A minibinder against a spore coat protein

The binder covers a helical face of a spore coat protein from an unclassified Bacillota bacterium. Leucines, methionines and aromatic rings make much of this surface greasy, with charged and polar side chains among them.

The target sequence: MAQITQPELQSLHELIWMEAAMHEKFRAYAEHAPEEHVRKLCDQLADRSRQHLTALSRLLDAERTGVH

The starting 87-residue binder: LEERFIERLEGALDDPNPAEAGEEVVEEAIEEVAEETGRSPIEVIPIIIRILHKFILKLIEDGKPPEIVEAAAQVADAIMKRYLGAN

In silico complex, binder last:
């Protein structure tokens, strides 16, 4: 992984928060949408947001654990 | 910034290959903002993703076809992979 500066690291934290919020919004849309095709679409979008969160979390964990 | 970016995204979704066209629009926007602000592309990504998230939600609320919404989501996927997830 390329070296990440402190401002870039802060941006990654912001992105994690944004993806978490979108994940919850997509889940809410999936639970409350009246049409089945909208519910299915929002389930898929929620899964994409979860995958983004997993990738971002792994990147931040690697940066925080630092170098040995 | 947002109005021009949204207009370009809407045009990209009319492209025969909307996900690839949208990815190009987003990459150009990232480079433009990074150059104008002196920030790195990673620092710019939250700004662009916030706009993309609003765009995707609006497509859903406007009842756009799932294929269009999925194309916009693929643009976000590509940005995550290119700048943050894949090397």
């Amino acid at each position: 992984m390329a070296q990440i500066t402190q401002p870039e690291l802060q941006s990654l934290h912001e992105l994690i928060w944004m993806e978490a919020a979108m994940h919850e919004k997509f889940r809410a849309y999936a639970e409350h949408a009246p049409e089945e095709h909208v519910r299915k679409l929002c389930d898929q979008l929620a899964d994409r947001s979860r995958q983004h969160l997993t990738a971002l979390s792994r990147l931040l964990d690697a940066e925080r654990t630092g170098v040995h | 910034l947002e109005e021009r970016f949204i207009e370009r995204l809407e045009g990209a979704l009319d492209d025969p290959n909307p996900a690839e066209a949208g990815e190009e629009v987003v990459e150009e926007a990232i480079e433009e903002v990074a150059e104008e602000t002196g920030r790195s592309p990673i620092e710019v990504i939250p700004i662009i993703i916030r706009i993309l998230h609003k765009f995707i939600l609006k497509l859903i609320e406007d009842g756009k076809p799932p294929e269009i919404v999925e194309a916009a989501a693929q643009v976000a996927d590509a940005i995550m992979k290119r700048y943050l997830g894949a090397n």

Every structure and outcome here is a computed prediction, and none is a laboratory measurement. Each candidate is built from the incumbent, the best design so far, and compared with it. Substitutions are always in the binder, mostly in its third and fourth helices, and the residues they touch belong to the target.

The first candidate combines Arg50→Asp, Asp77→Gly and Leu84→Ser. Arg50 rests on the target's Met18, Asp77 makes a salt bridge with Arg48 and a hydrogen bond to His52, and Leu84 lies against Leu12 and Leu59. Relative to the incumbent, these substitutions weaken the predicted association. Asp50 still reaches Met18, but Gly77 and Ser84 only graze the target. Losing both a charge pair and a hydrophobic contact probably explains it.

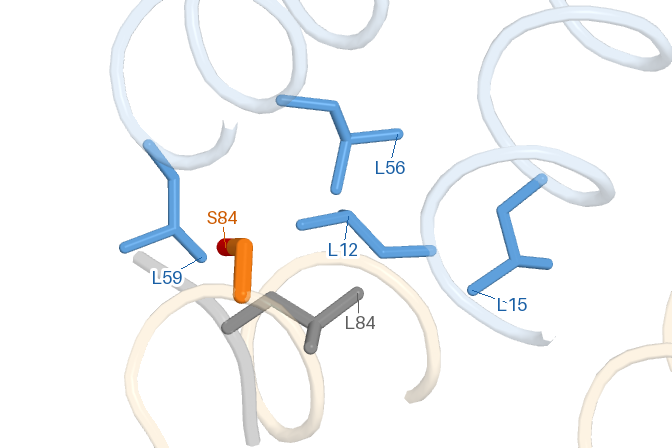
Leu84→Ser near the target's Leu12, Leu56 and Leu59, with the old side chain gray, the new one orange and target residues blue. The close-ups each come from a single predicted structure, whose polar contacts are dashed; the text goes by what most predictions agree on, which may be fewer bonds.

Next come Glu43→Arg, Leu57→Val and Glu61→Asp. Glu43 sits against the target's Pro7 and Glu8, Leu57 covers Met22, Phe26 and Tyr29, and Glu61 hydrogen-bonds to Tyr29. The modelled complex seems just as tightly bound, so the incumbent stays. Arg43 and Asp61 keep their predecessors' contacts, while Val57 touches only Lys25. Leucine's longer reach appears dispensable here.

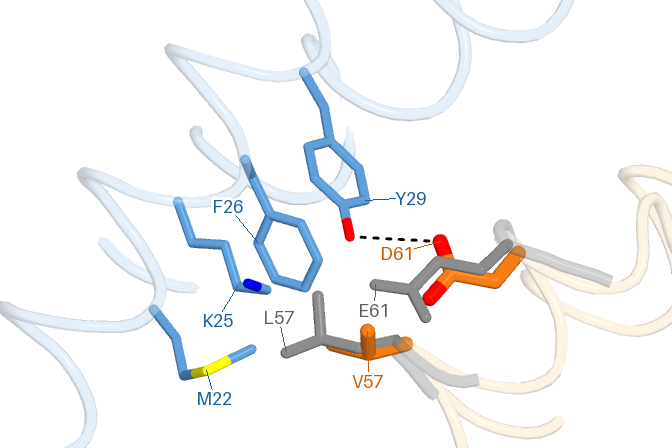
Leu57→Val and Glu61→Asp beside the target's Met22, Lys25, Phe26 and Tyr29.

Another candidate carries Ile49→Val, Glu61→His and Ala76→Ser. Ile49 contacts the target's Leu15 and Met18, Glu61 bonds to Tyr29, and Ala76 skims His52. My guess from the prediction is that these leave binding unchanged. Valine keeps isoleucine's partners, histidine both bonds to and leans on Tyr29, and serine stays marginal. The same jobs seem to be done by different side chains.

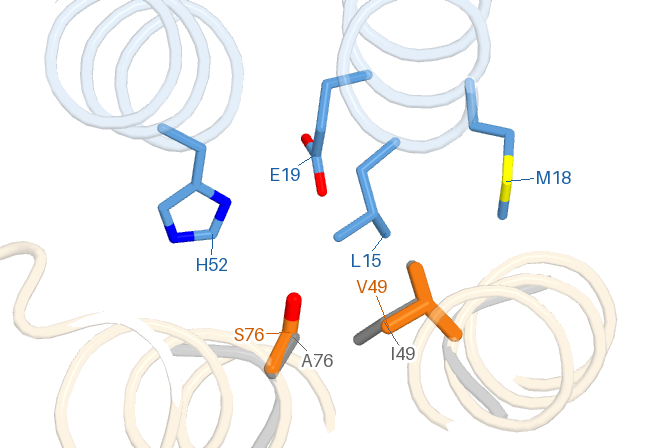
Ile49→Val and Ala76→Ser with the target's Leu15, Met18, Glu19 and His52.

Arg50→Lys, Ala73→Tyr and Asp77→Glu alter the residue on the target's Met18, the alanine against Arg48, and the acid linking Arg48 and His52. The model says they leave the interface intact, without improving it. Lys50 and Glu77 preserve the old contacts. Tyr73 reaches Phe26, Leu45, Arg48 and His52 and hydrogen-bonds to Ser49 and His52, but the binder's His53 loses its bond to Glu19. Gains and losses may cancel.

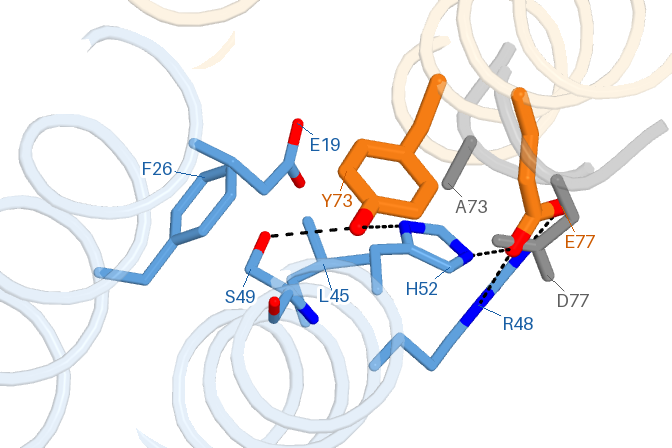
Ala73→Tyr and Asp77→Glu among the target's Phe26, Leu45, Arg48, Ser49 and His52.

Now consider Ile42→Phe, Glu43→Met and Leu84→Ile. Ile42 touches the target's Glu8, Glu43 touches Pro7 and Glu8, and Leu84 meets Leu12 and Leu59. The resulting complex is likely no different in predicted tightness. Phe42 adds Ile4 and Leu12, Met43 keeps the old partners, and Ile84 shifts to Ala55 and Leu56. Unlike serine, isoleucine retains hydrophobic packing at position 84, which may be what matters.

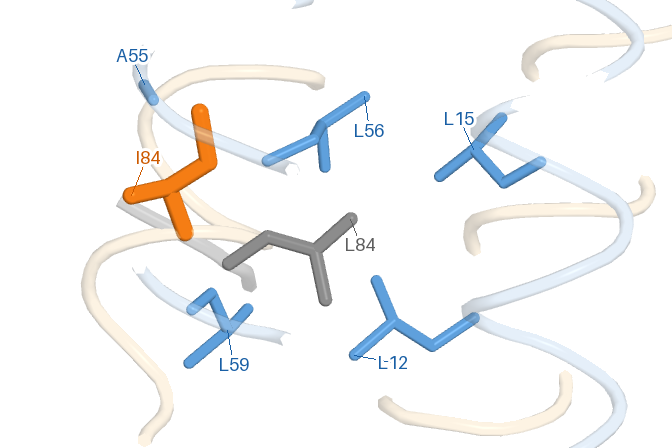
Leu84→Ile near the target's Leu12, Ala55, Leu56 and Leu59.

Glu70→Asn and Gln74→Asn replace residues that only brush the target, Glu70 near Leu41, Gln44 and Arg48, and Gln74 near Arg48. The predicted consequence is preserved binding. Asn70 remains peripheral, and Asn74 hydrogen-bonds to Arg48. An uncharged partner for that arginine apparently adds little.

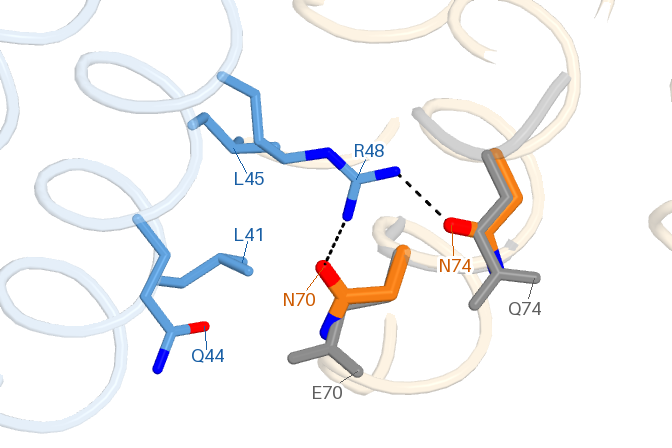
Glu70→Asn and Gln74→Asn facing the target's Leu41, Gln44, Leu45 and Arg48.

The next pair is Gln74→Asp and Ala86→Leu. Gln74 grazes the target's Arg48, and Ala86, in the binder's terminal loop, has no lasting contact. Relative to the incumbent, the pair strengthens the predicted association, and this candidate takes over. Asp74 forms a salt bridge with Arg48, Leu86 settles on Ala55 and Leu56, and the binder's Glu70 now bonds to Gln44. Charge pairing and added hydrophobic cover are both plausible causes, and they cannot be separated here.

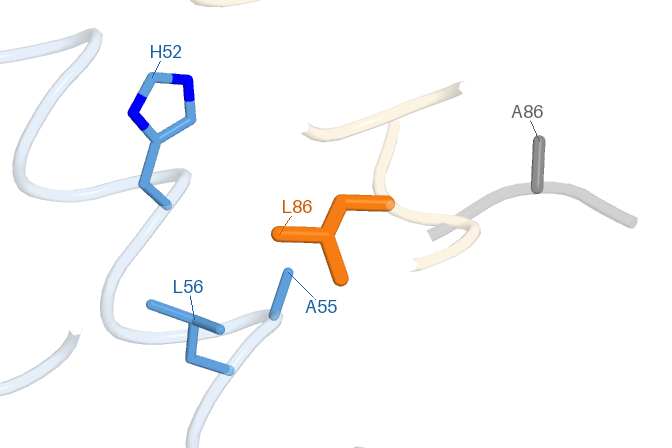
Ala86→Leu by the target's His52, Ala55 and Leu56, with the old binder laid onto the new pose.

Glu43→Leu and His53→Leu follow. Glu43 lies on the target's Pro7 and Glu8, while His53 touches Met18 and Met22 and hydrogen-bonds to Glu19. The modelled complex seems more loosely bound. Both leucines keep their neighbours, but Leu53 cannot hydrogen-bond to Glu19. Leaving that carboxylate beside a nonpolar side chain may be costly, although Leu43 could contribute.

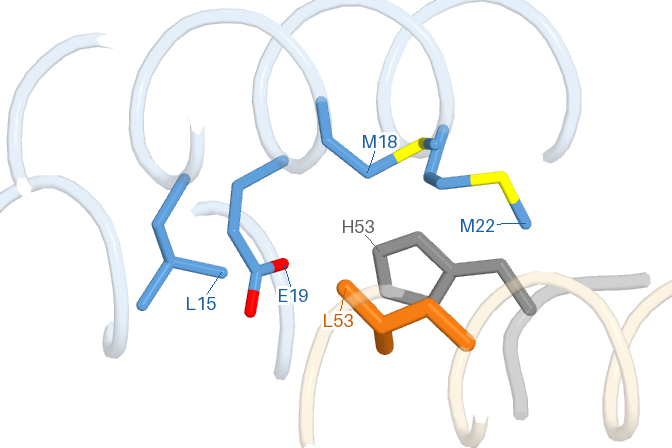
His53→Leu amid the target's Leu15, Met18, Glu19 and Met22.

Take Glu43→Tyr, Arg50→Ile and Leu57→Trp. Glu43 meets the target's Pro7 and Glu8, Arg50 now pairs with Glu14 besides touching Met18, and Leu57 covers Met22, Phe26 and Tyr29. My guess from the prediction is that these weaken binding greatly. Ile50 touches Glu14, Leu15 and Met18 but forfeits the salt bridge. Tyr43 keeps its partners and gains a backbone hydrogen bond to Ser11, and Trp57 adds Lys25. The lost charge pair or the added bulk may be responsible; the new contacts alone would not suggest such a drop.

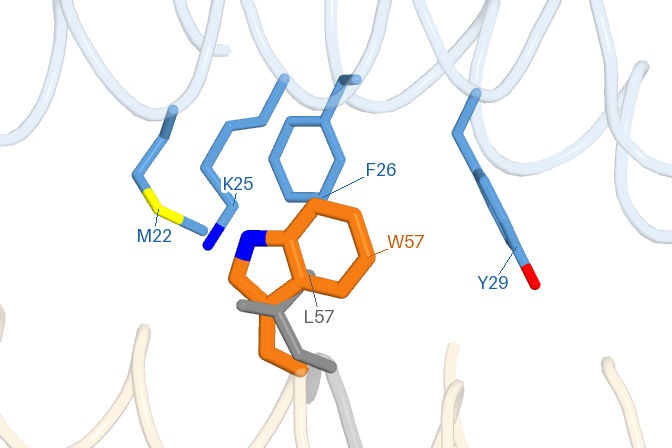
Leu57→Trp against the target's Met22, Lys25, Phe26 and Tyr29.

Then come Ile49→Val, Ala76→Ile and Met80→Tyr. Ile49 contacts the target's Leu15 and Met18, Ala76 makes no stable contact, and Met80 rests on His52 and Leu56. The model says these strengthen the interface greatly, and all are carried into a new incumbent. Tyr80 lies against Leu15, Glu19 and His52 and hydrogen-bonds to Glu19. Val49 keeps the old partners, and Ile76 only skims Glu19 and His52. Tyrosine is the likeliest contributor, since its ring and hydroxyl suit a mixed greasy and polar site, but it is never tested alone.

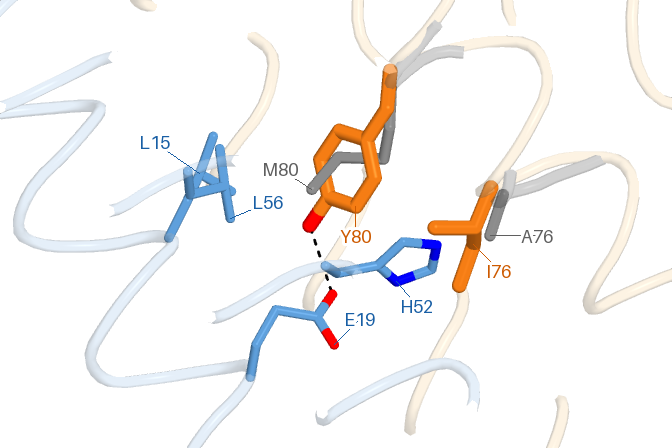
Met80→Tyr and Ala76→Ile near the target's Leu15, Glu19, His52 and Leu56.

Another candidate combines Ala19→Val, Asp74→Gln and Leu86→Ala. The binder's Ala19 has no steady contact, Asp74 pairs with the target's Arg48, and Leu86 covers Ala55 and Leu56. This complex is likely looser, by prediction, than the incumbent's. Val19 stays out of the interface, while Gln74 and Ala86 hardly reach the target. Although the binder's Glu70 switches from Gln44 to Arg48, the result supports the value of Asp74 and Leu86 as a pair.

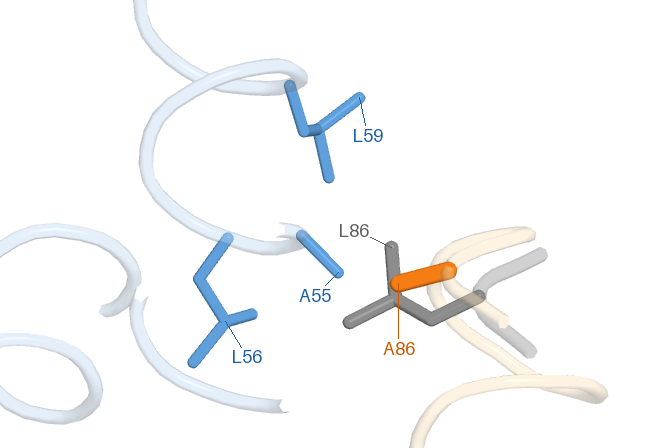
Leu86→Ala beside the target's Ala55, Leu56 and Leu59.

Glu70→Met and Asp77→Tyr each replace an acid. Glu70 touches the target's Leu41 and bonds to Gln44, and Asp77 links Arg48 and His52. The predicted consequence is weakened binding. Met70 lies against Leu41, Leu45 and Arg48, and Tyr77 simply rests on His52. The extra packing seems a poor exchange for the salt bridge and hydrogen bonds.

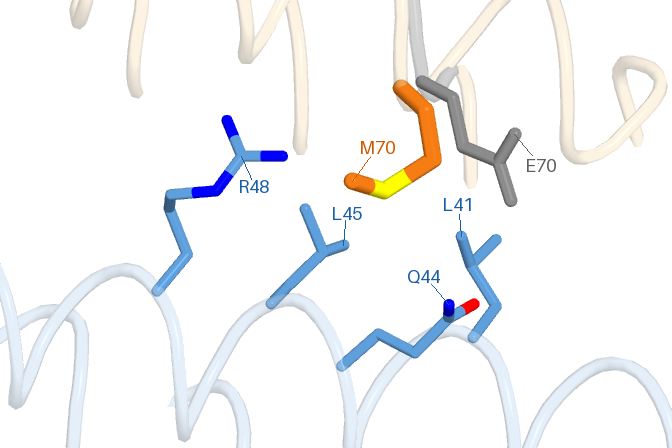
Glu70→Met with the target's Leu41, Gln44, Leu45 and Arg48.

Next are Ser40→Ala and Ala73→Asn. Ser40, in the loop before the third helix, hydrogen-bonds to the target's Glu8, and Ala73 sits against Arg48. Relative to the incumbent, these sharply weaken the predicted association. Ala40 has no hydroxyl for Glu8, Asn73 touches Leu45 and Arg48 without hydrogen bonding, and the binder's Glu70 lets go of Gln44. Since position 73 earlier accepted tyrosine, size alone is an unlikely cause; the lost serine bond or an unsatisfied amide fits better.

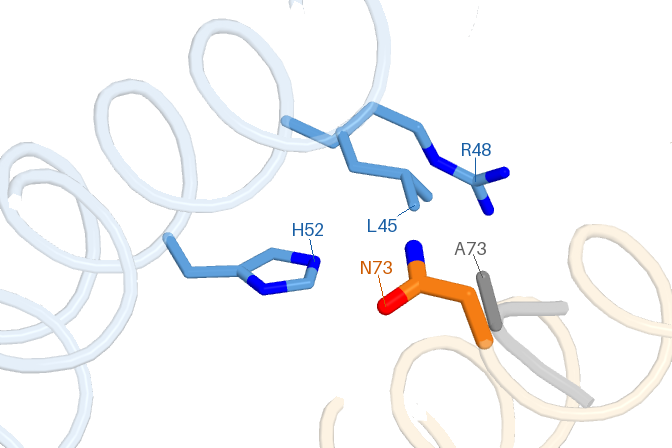
Ala73→Asn near the target's Leu45, Arg48 and His52.

Now consider Glu43→Tyr, Pro46→Arg and Leu86→Trp. Glu43 contacts the target's Pro7 and Glu8, Pro46 nestles against Ser11, Glu14 and Leu15, and Leu86 covers Ala55 and Leu56. The modelled complex seems far more loosely bound. Tyr43 leaves its old partners, and Trp86 trades Leu56 for His52. Arg46 keeps proline's contacts and gains a salt bridge with Glu14, yet the binder's Ile45 and Leu84 lose Leu15 and Leu12. Larger side chains may be disturbing the fit.

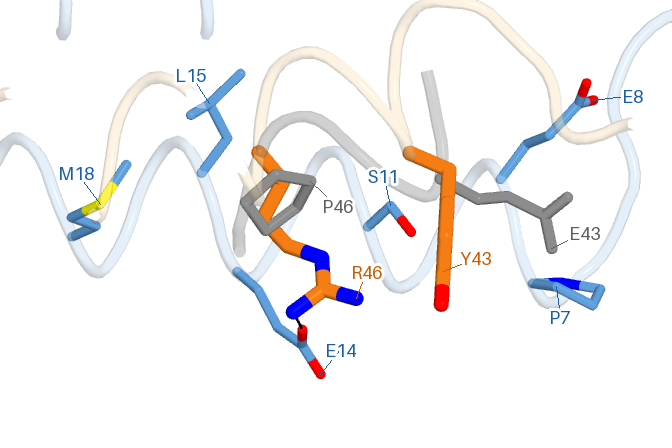
Pro46→Arg and Glu43→Tyr along the target's Pro7, Glu8, Ser11, Glu14 and Leu15.

Glu43→Lys, Val49→Gln and Glu70→Ser change the residues touching the target's Pro7 and Glu8, Leu15 and Met18, and Leu41 and Gln44, respectively. My guess from the prediction is that they weaken binding. Lys43 and Ser70 make only glancing contact, and the Gln44 bond disappears. Gln49 still meets Leu15 and Met18, but its polar amide probably suits them less well than valine or isoleucine does.

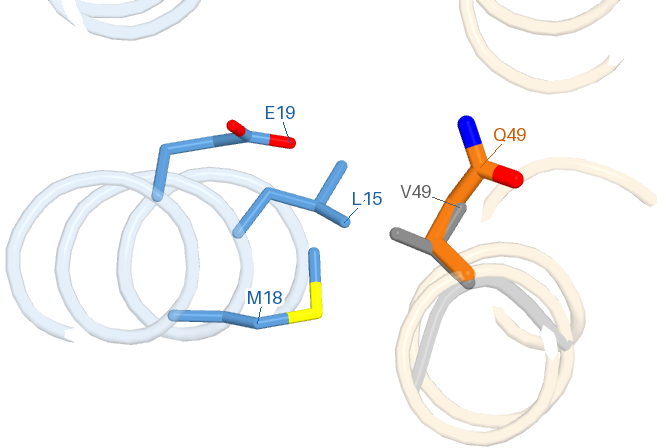
Val49→Gln against the target's Leu15, Met18 and Glu19.

Then come Pro46→Ser and Glu70→Leu. Pro46 touches the target's Ser11, Glu14 and Leu15, while Glu70 touches Leu41 and bonds to Gln44. The model says they weaken the interface. Ser46 retains only Leu15, and Leu70 only Leu41. Reduced packing at one position and a missing hydrogen bond at the other could each explain it.

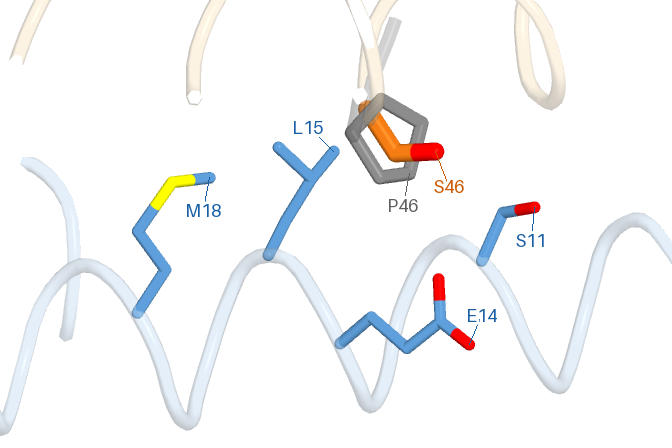
Pro46→Ser near the target's Ser11, Glu14, Leu15 and Met18.

Another candidate carries Ile42→Thr, Ile45→Lys and Tyr80→Glu. Ile42 touches the target's Glu8, Ile45 touches Leu15, and Tyr80 spans Leu15 and His52 while bonding to Glu19. This complex is likely far looser, by prediction, than the incumbent's. Thr42 stays on Glu8, but Lys45 loses contact. Glu80 bonds to His52 yet brings its negative charge close to Glu19, and the binder's Ser40 releases Glu8. Repulsion and lost cover on Leu15 probably compound each other.

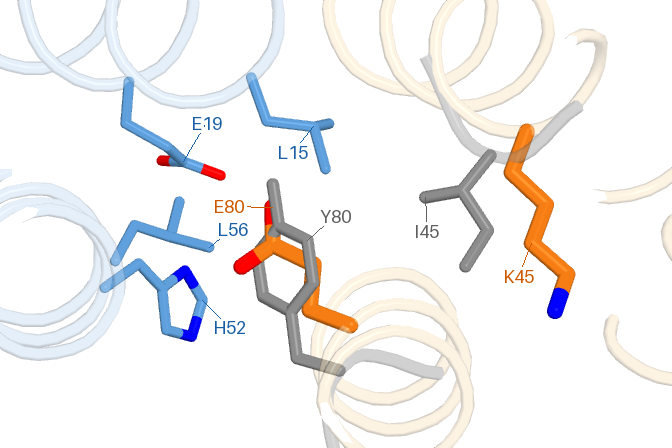
Tyr80→Glu and Ile45→Lys with the target's Leu15, Glu19, His52 and Leu56.

Glu43→Trp and Asp74→Tyr replace the residue on the target's Pro7 and Glu8 and a salt-bridge partner of Arg48. The predicted consequence is greatly weakened binding. Trp43 touches only Pro7, Tyr74 finds no stable partner, and the binder's Ser40 again releases Glu8. Both ends of the interface lose a polar link, which may explain the size of the drop.

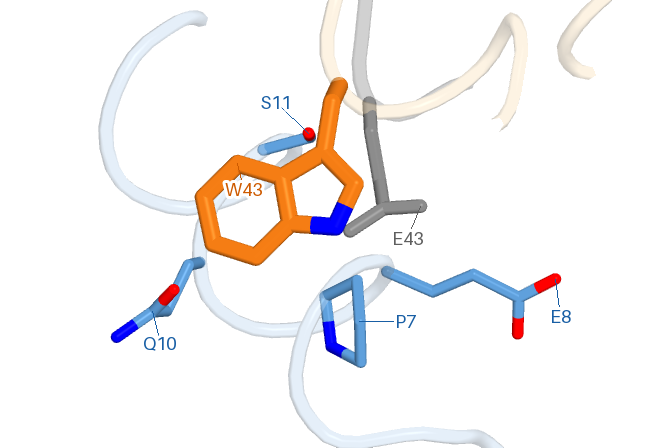
Glu43→Trp beside the target's Pro7, Glu8, Gln10 and Ser11.

The best design overall carries Ile49→Val, Gln74→Asp, Ala76→Ile, Met80→Tyr and Ala86→Leu. It is predicted to bind far better than the start, with a confidently modelled interface.

Its sequence: LEERFIERLEGALDDPNPAEAGEEVVEEAIEEVAEETGRSPIEVIPIIVRILHKFILKLIEDGKPPEIVEAAADVIDAIYKRYLGLN

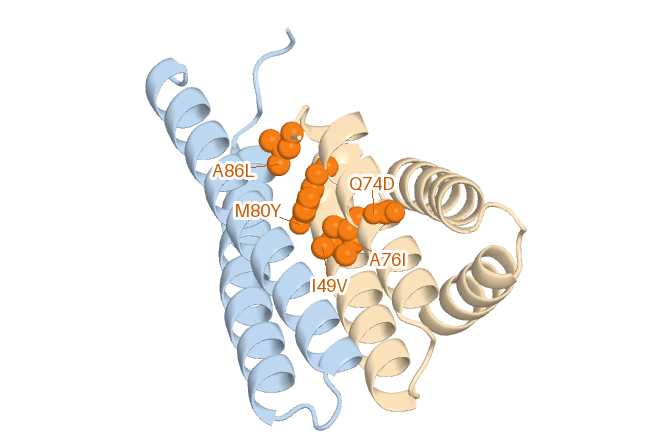
The final complex, with the target pale blue, the binder pale orange and side chains that differ from the start as orange spheres.

The predictions favor a hydrophobic interface with well-placed polar partners, though substitutions came in groups and individual roles remain inferences. Nonpolar binder residues at 45 and 49, with the compact Pro46, cover the target's Leu15 region. Binder residues 56, 57 and 60 cover Phe26 and its neighbours, and Leu84 and Leu86 cover Leu12, Ala55, Leu56 and Leu59.

For the target's polar groups, the predictions favor acids at binder positions 74 and 77 facing Arg48, Tyr80 and His53 bonding to Glu19, Ser40 bonding to Glu8, and Glu70 reaching Gln44. They disfavor an acid beside Glu19, polar replacements in the greasy patches, and aromatic residues at binder position 43, which appear only in much poorer candidates. Extra packing bought by giving up a salt bridge or hydrogen bond generally fares no better, and often worse.